# Designing an antibody Fv against the RcoM LytTR domain

The target is the HTH LytTR-type domain of the CO-responsive transcriptional regulator RcoM from Rhodospirillum rubrum.

Target sequence: VPLGLGETTEFVDTAGVIYLEADGHYSRVHTAFGHSFCPLALAELERRLDPDQFLRVHRSYIVALAHVRAFRKRESGGLLVMDTGAGDLVPIGRAQVTRLRGLLAI

Starting Fv, with heavy (HC) and light (LC) chains each numbered sequentially: VH: QVQLVQSGAEVKKPGSSVKVSCKASGGSFEHHPIHWVRQAPGQGLEWMGGILLLEDRIDYNQRFKGRVTITADESTSTAYMELSSLRSEDTAVYYCARGVGTSFEGSAFDYWGQGTLVTVSS VL: DIVMTQTPLSLSVTPGQPASISCRSSQSLLDDKGITLLHWYLQKPGQSPQLLIYFASKRESGVPDRFSGSGSGTDFTLKISRVEAEDVGVYYCMQTLQLPLTFGQGTKLEIK

In silico complex, binder last:
């Protein structure tokens, strides 16, 4: 499913997407090799993306399940370590941790 | 749209302290590192330190030997940098800048504040 | 500390001509995932720095395609294929591989 629906750019292959971040009314797409602008808000992206591959883990974040490298437990929810070069962190709430564990068999 | 707005210019005496603010809007303040970079007149850029609330992490450039204190207030989306024991060579423009990613290092800085001139004179 | 060395420190270019700025690091900027943690900024007169190139070769959104970055390991180059008047300012490379984060000394670009 393509992302990155800019006026002058091609659709972005979702296989390379590691996580998506809210940026006002738009979204920022994070990949292993960079970042790009997406004109769609996270709510619209959530509706379009395959729920077996992507999970909305926070009001500001959607993660690609295949690119979650690690989970760091906290008192309420946790932090996902994403498979970006720098190991970006994404917060996840307690309820979503349970769902994530089911989807990843962890 | 992320925007970083800094406090106004200050004139300080040697030996005093200055505290510069950096208010973020339009983004997830607590999830991105805020870095502080200074630039003396006619000189290059020098990293001073940064804060990432997501990990409760603060790190400093050791060149400042404990004279720099970086804090943040989540409720106002504002980061602060305080430089103590001011000397004339601390006269500089002080910038805040935001890292692209949500980890402390590794990313470029995608948004910068407008800069705050601090002049240290007797 | 990783030392970043830029050459030249100043250059003066006729509009429409190419420009090339070198940045050398005291150690490799390649991380364990194969990403080069070297970035380029332009500081136009009276302005804050702005991001041009990240990860050595990736152009930030809104940056004209006449700007390109290349290099790996310790040697990096920023090229402007045809210099325009709005390109004047000071160019800085920066590494984000390890603390302290460090910048090159800057290269001032002027128009002849």

The structures and binding effects described here are all model predictions, and experiments might show something different.

## CDR-H1 and CDR-L1

Q: What does HC H31L, in CDR-H1, do to binding?

A: The modelled interaction gets weaker, so the starting design stays. Histidine lies against target Y61 and P91 and hydrogen-bonds to the tyrosine. Leucine keeps the packing but cannot make that bond. Contacts also shift elsewhere, but the result suggests that a purely nonpolar side chain suits this spot less well.

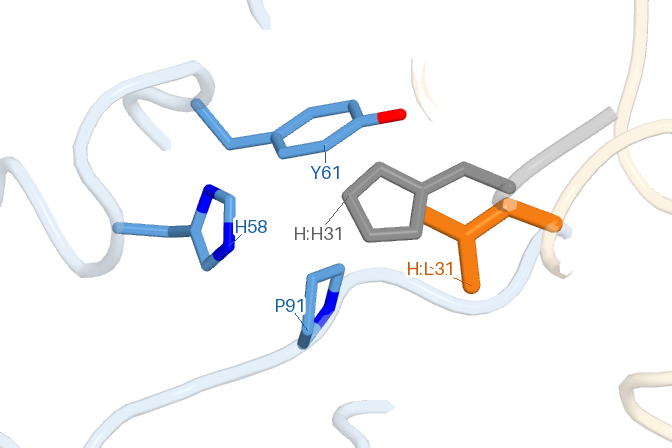
HC H31L near target H58, Y61 and P91, with the old side chain gray, the new one orange and target residues blue. Throughout, dashed lines are the polar contacts of just the one model drawn; the text goes by what most predictions agree on, which may be fewer bonds.

Q: How does the CDR-L1 mutation LC I35N fare?

A: It is predicted to be beneficial, and this mutant becomes the best design so far. Isoleucine only grazes target A32, F33 and G85, whereas asparagine hydrogen-bonds to the backbone of target A32 and rests against F33. The short amide probably helps by engaging a polar backbone group that a hydrocarbon cannot.

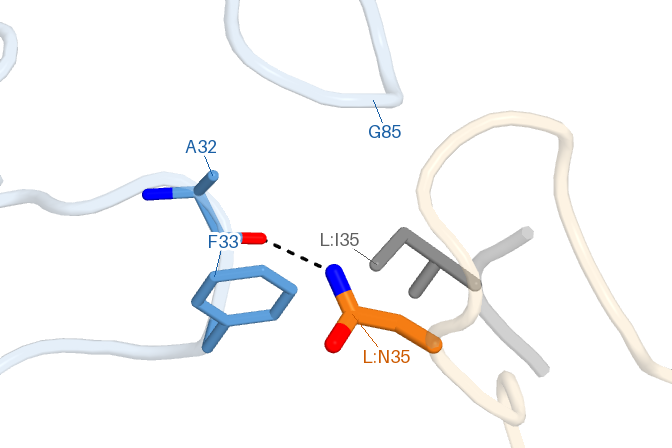
LC I35N with target A32, F33 and G85.

Q: What happens with LC D32Y + LC N35K in the same loop?

A: Predicted affinity decreases, and neither mutation is kept. LC D32 has no lasting contact, while the tyrosine hydrogen-bonds to target R69 and D83 and lies against G85. The lysine bonds to the backbone of target T84, giving up asparagine's contacts with target A32 and F33. The new bonds apparently fail to repay the cost, though this mutant alone cannot assign the blame.

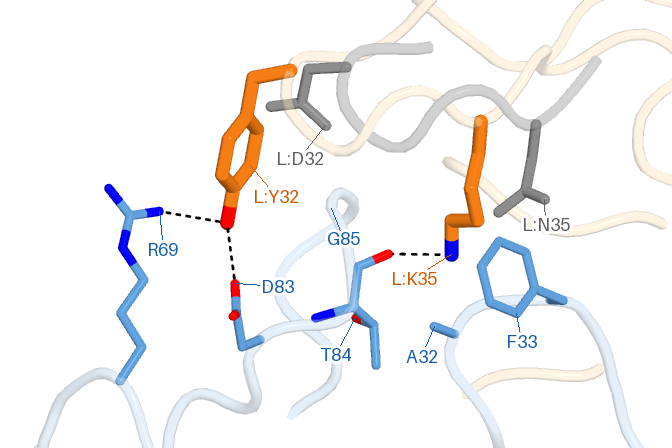
LC D32Y + LC N35K among target A32, F33, R69, D83, T84 and G85.

## CDR-H3

Q: What is the effect of HC S103R, which puts a long, charged side chain in CDR-H3?

A: There is a slight predicted loss, and serine stays. Serine sits against target A86 and hydrogen-bonds to D88. Arginine instead bonds to the backbone of target G87 and leans on L89, with its charge near target R72. That repulsion may contribute, as may the loss of salt bridges from HC E55 to target R72 and from LC K33 to target D83.

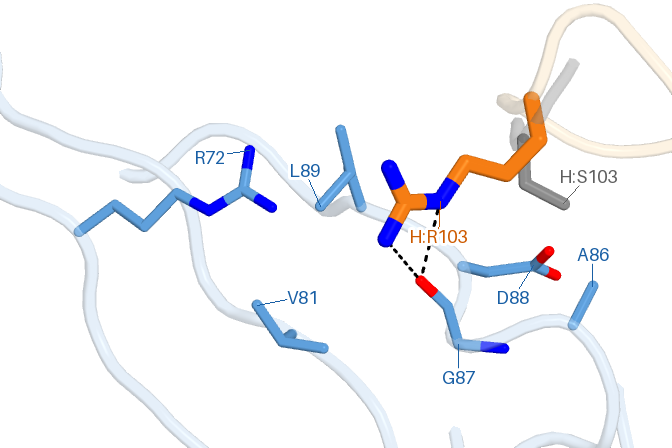
HC S103R beside target R72, A86, G87, D88 and L89.

Q: And HC T102G, which removes the side chain next door?

A: Predicted binding is stronger, so glycine joins LC N35 in the best design so far. Threonine uses its side chain to hydrogen-bond to the backbone of target L89, while glycine makes a bond from backbone to backbone. Its small size and flexibility may let the loop settle more comfortably against this target strand.

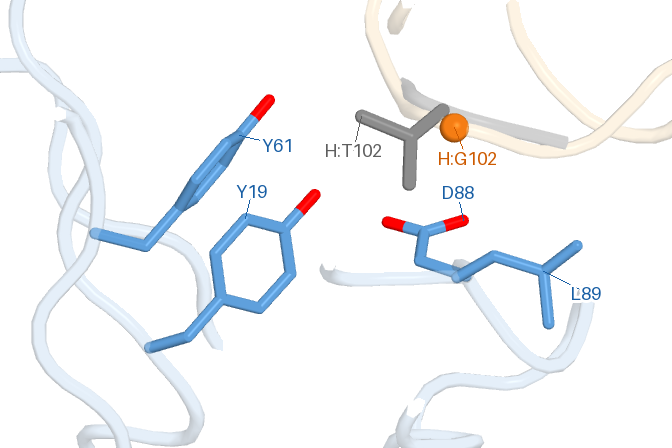
HC T102G with target Y19, Y61, D88 and L89.

## The CDR1 loops and their neighbours

Q: Does adding a methyl group through HC S28T, in CDR-H1, change anything?

A: The mutation is predicted to be neutral and is not adopted. Serine just brushes target S60, and threonine rests against target Y61. That extra packing seems too modest to matter by itself.

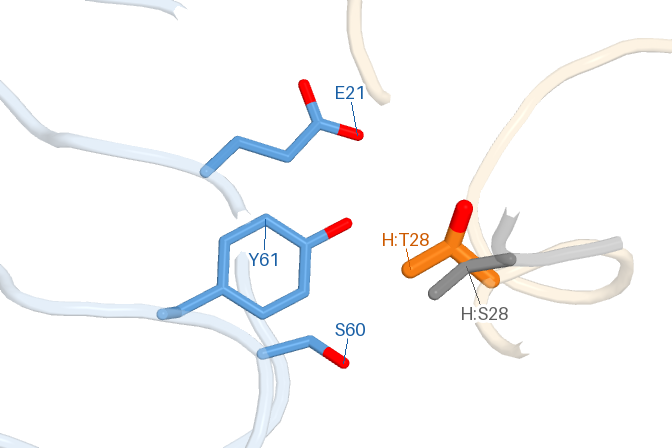
HC S28T near target E21, S60 and Y61.

Q: What about HC H31D, further along that loop?

A: The predicted loss is large, and histidine stays. Histidine packs against target Y61 and P91, but the mutant complex cannot be placed reliably, so there are no trustworthy new contacts to explain the result. One possibility is that a carboxylate pays too much to shed water beside these rings.

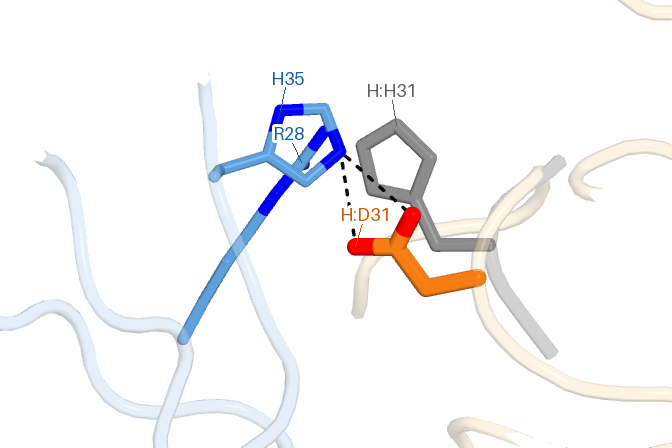
HC H31D, with the old binder laid onto the new pose and target R28 and H35 drawn.

Q: How does LC N35K behave as a single mutation?

A: The modelled interaction weakens, so asparagine is retained. Lysine preserves the hydrogen bond to the backbone of target A32 and also touches G85, so the contacts do not explain the loss. Its charge, or the cost of ordering a long side chain, may count against it.

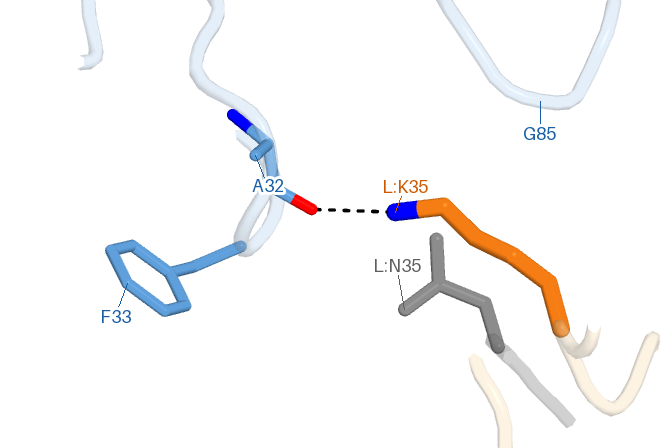
LC N35K beside target A32, F33 and G85.

Q: What follows from LC Y54T, in the framework next to CDR-L2?

A: It is predicted to be deleterious and is dropped. Tyrosine covers target G34 and H35 and hydrogen-bonds to the latter's backbone. Threonine keeps only the packing against target H35, probably for lack of reach. New contacts from LC K58 to target E10 and S36 do not appear to compensate.

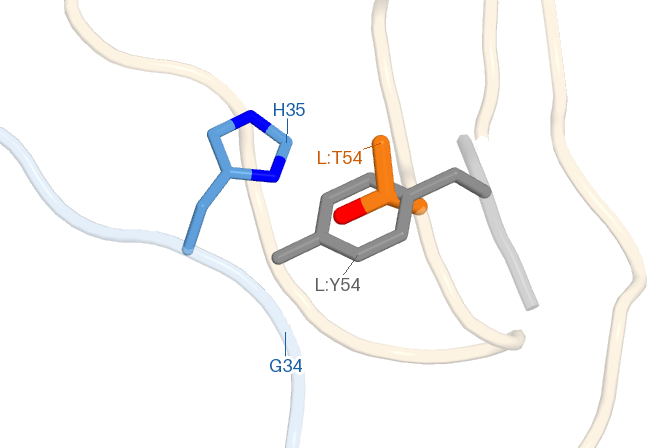
LC Y54T with target G34 and H35.

Q: What comes of HC H31N + HC G99A, in CDR-H1 and CDR-H3?

A: Predicted affinity is about the same, and the pair is not carried forward. In the best design so far, histidine lies against target Y61 and P91 without its original hydrogen bond. Asparagine keeps the packing and bonds to the tyrosine, while HC position 99 makes no consistent contact either way. An uncharged amide looks acceptable at HC position 31, although the two mutations could be offsetting each other.

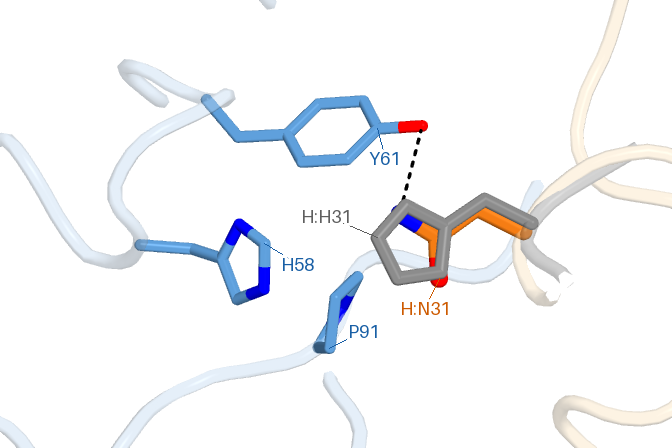
HC H31N near target H58, Y61 and P91.

Q: How about HC S28T + HC L52F, in CDR-H1 and CDR-H2?

A: The modelled interaction hardly changes, and the best design so far stands. Serine skims target S60, and threonine here only skims E21, S60 and Y61. HC L52 has no regular partner, and phenylalanine scarcely reaches target L89. Neither new side chain makes a firm contact, which fits the outcome.

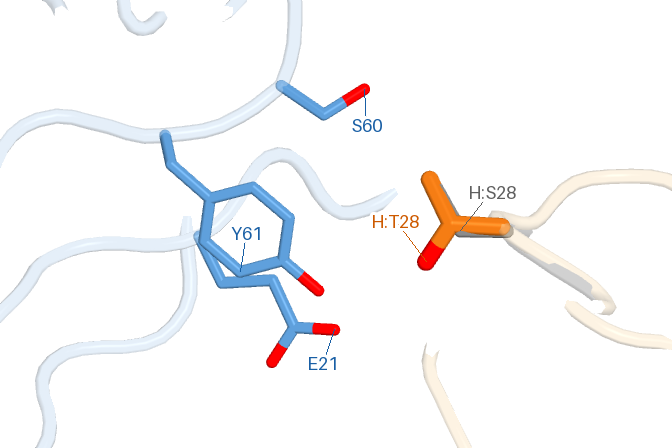
HC S28T with target E21, S60 and Y61.

Q: With HC G102 in place, what does the reversion LC N35I do?

A: Predicted binding is weaker, so asparagine remains. Isoleucine loses the hydrogen bond to the backbone of target A32 and makes only glancing contact with A32 and G85. Together with the lysine mutant, this suggests that the site prefers a short, uncharged hydrogen-bonding group.

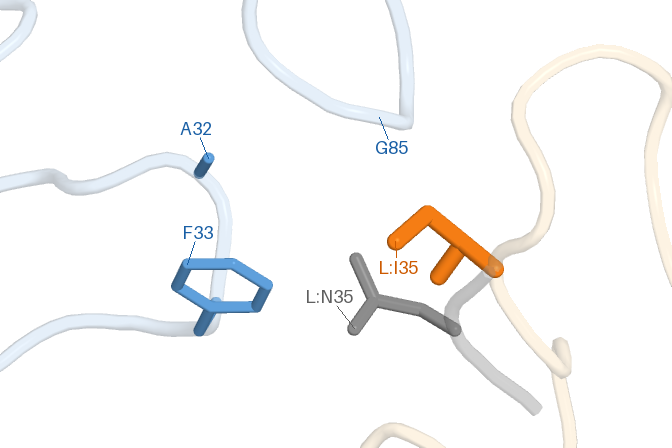
LC N35I beside target A32, F33 and G85.

## Around target R28 and H35

Q: What happens when LC E60D shortens an acidic side chain in CDR-L2?

A: Predicted affinity decreases sharply, and glutamate stays. Glutamate hydrogen-bonds to target H35, which aspartate hardly reaches. Since the charge is unchanged, the likely cause is the missing methylene, which leaves the carboxylate short of its partner.

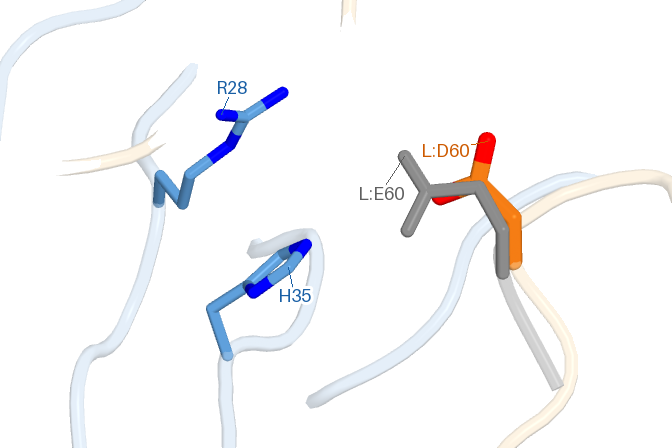
LC E60D with target R28 and H35.

Q: And when HC D110E lengthens one in CDR-H3?

A: The predicted effect is neutral, so aspartate is kept. Both acids form a salt bridge with target R28, and a new hydrogen bond from HC Y111 to that arginine brings no evident benefit. A flexible arginine can plausibly accommodate either length.

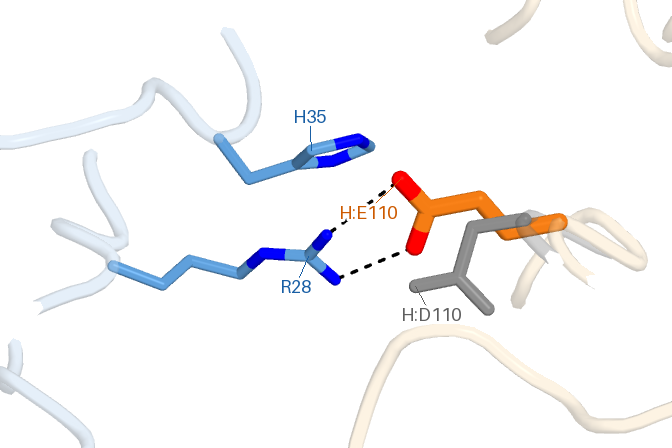
HC D110E with target R28 and H35.

## Around target S60 and Y61

Q: What does HC S28T + HC H31S do in CDR-H1?

A: It brings a predicted gain and becomes the best design so far. Where HC S28 only brushes target S60, threonine hydrogen-bonds to it and lies against target Y61. HC S31 retains histidine's packing against target Y61 and P91 and adds a hydrogen bond to the tyrosine. Elsewhere, HC E30 gains a salt bridge with target R74, and HC L54 meets target V90.

The smaller serine may let the loop seat more closely. However, HC S28T alone is neutral and HC H31S is never tried alone, so the gain could belong to serine or to the combination.

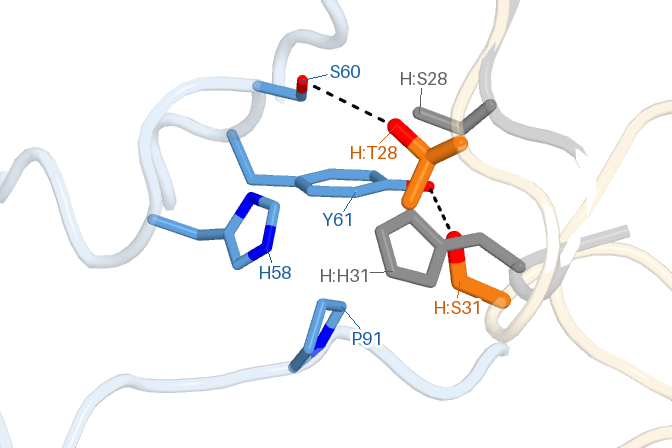
HC S28T + HC H31S among target H58, S60, Y61 and P91.

## The whole interface

The overall best design carries LC I35N + HC T102G + HC S28T + HC H31S. Its predicted binding is far stronger than that of the starting Fv, and its interface is modelled with confidence.

Final sequence: VH: QVQLVQSGAEVKKPGSSVKVSCKASGGTFESHPIHWVRQAPGQGLEWMGGILLLEDRIDYNQRFKGRVTITADESTSTAYMELSSLRSEDTAVYYCARGVGGSFEGSAFDYWGQGTLVTVSS VL: DIVMTQTPLSLSVTPGQPASISCRSSQSLLDDKGNTLLHWYLQKPGQSPQLLIYFASKRESGVPDRFSGSGSGTDFTLKISRVEAEDVGVYYCMQTLQLPLTFGQGTKLEIK

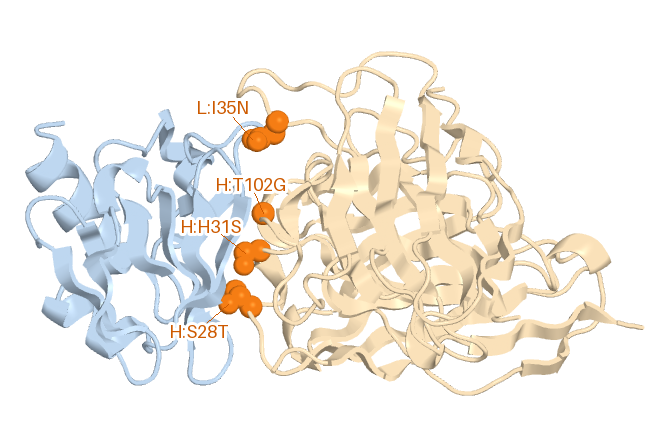
The final complex, with the target pale blue, the binder pale orange and side chains that differ from the start as orange spheres.

On the heavy chain, the predictions favor small, uncharged polar residues beside target S60, Y61 and P91, with HC T28 and S31 together the best combination tried. They also favor glycine at HC position 102, pairing its backbone with that of target L89. HC L54 supplies hydrophobic packing around target L79 and L89, HC S103 offers a hydroxyl to target D88, and either acid at HC position 110 serves target R28.

On the light chain, they favor the short amide of LC N35 at the backbone of target A32, the ring and hydroxyl of LC Y54 across target G34 and H35, and the full reach of LC E60 toward target H35 and R28.

The predictions argue most strongly against aspartate at HC position 31 or LC position 60. They also disfavor leucine at HC position 31, isoleucine or lysine at LC position 35, threonine at LC position 54 and, more mildly, arginine at HC position 103, near the positive charge of target R72.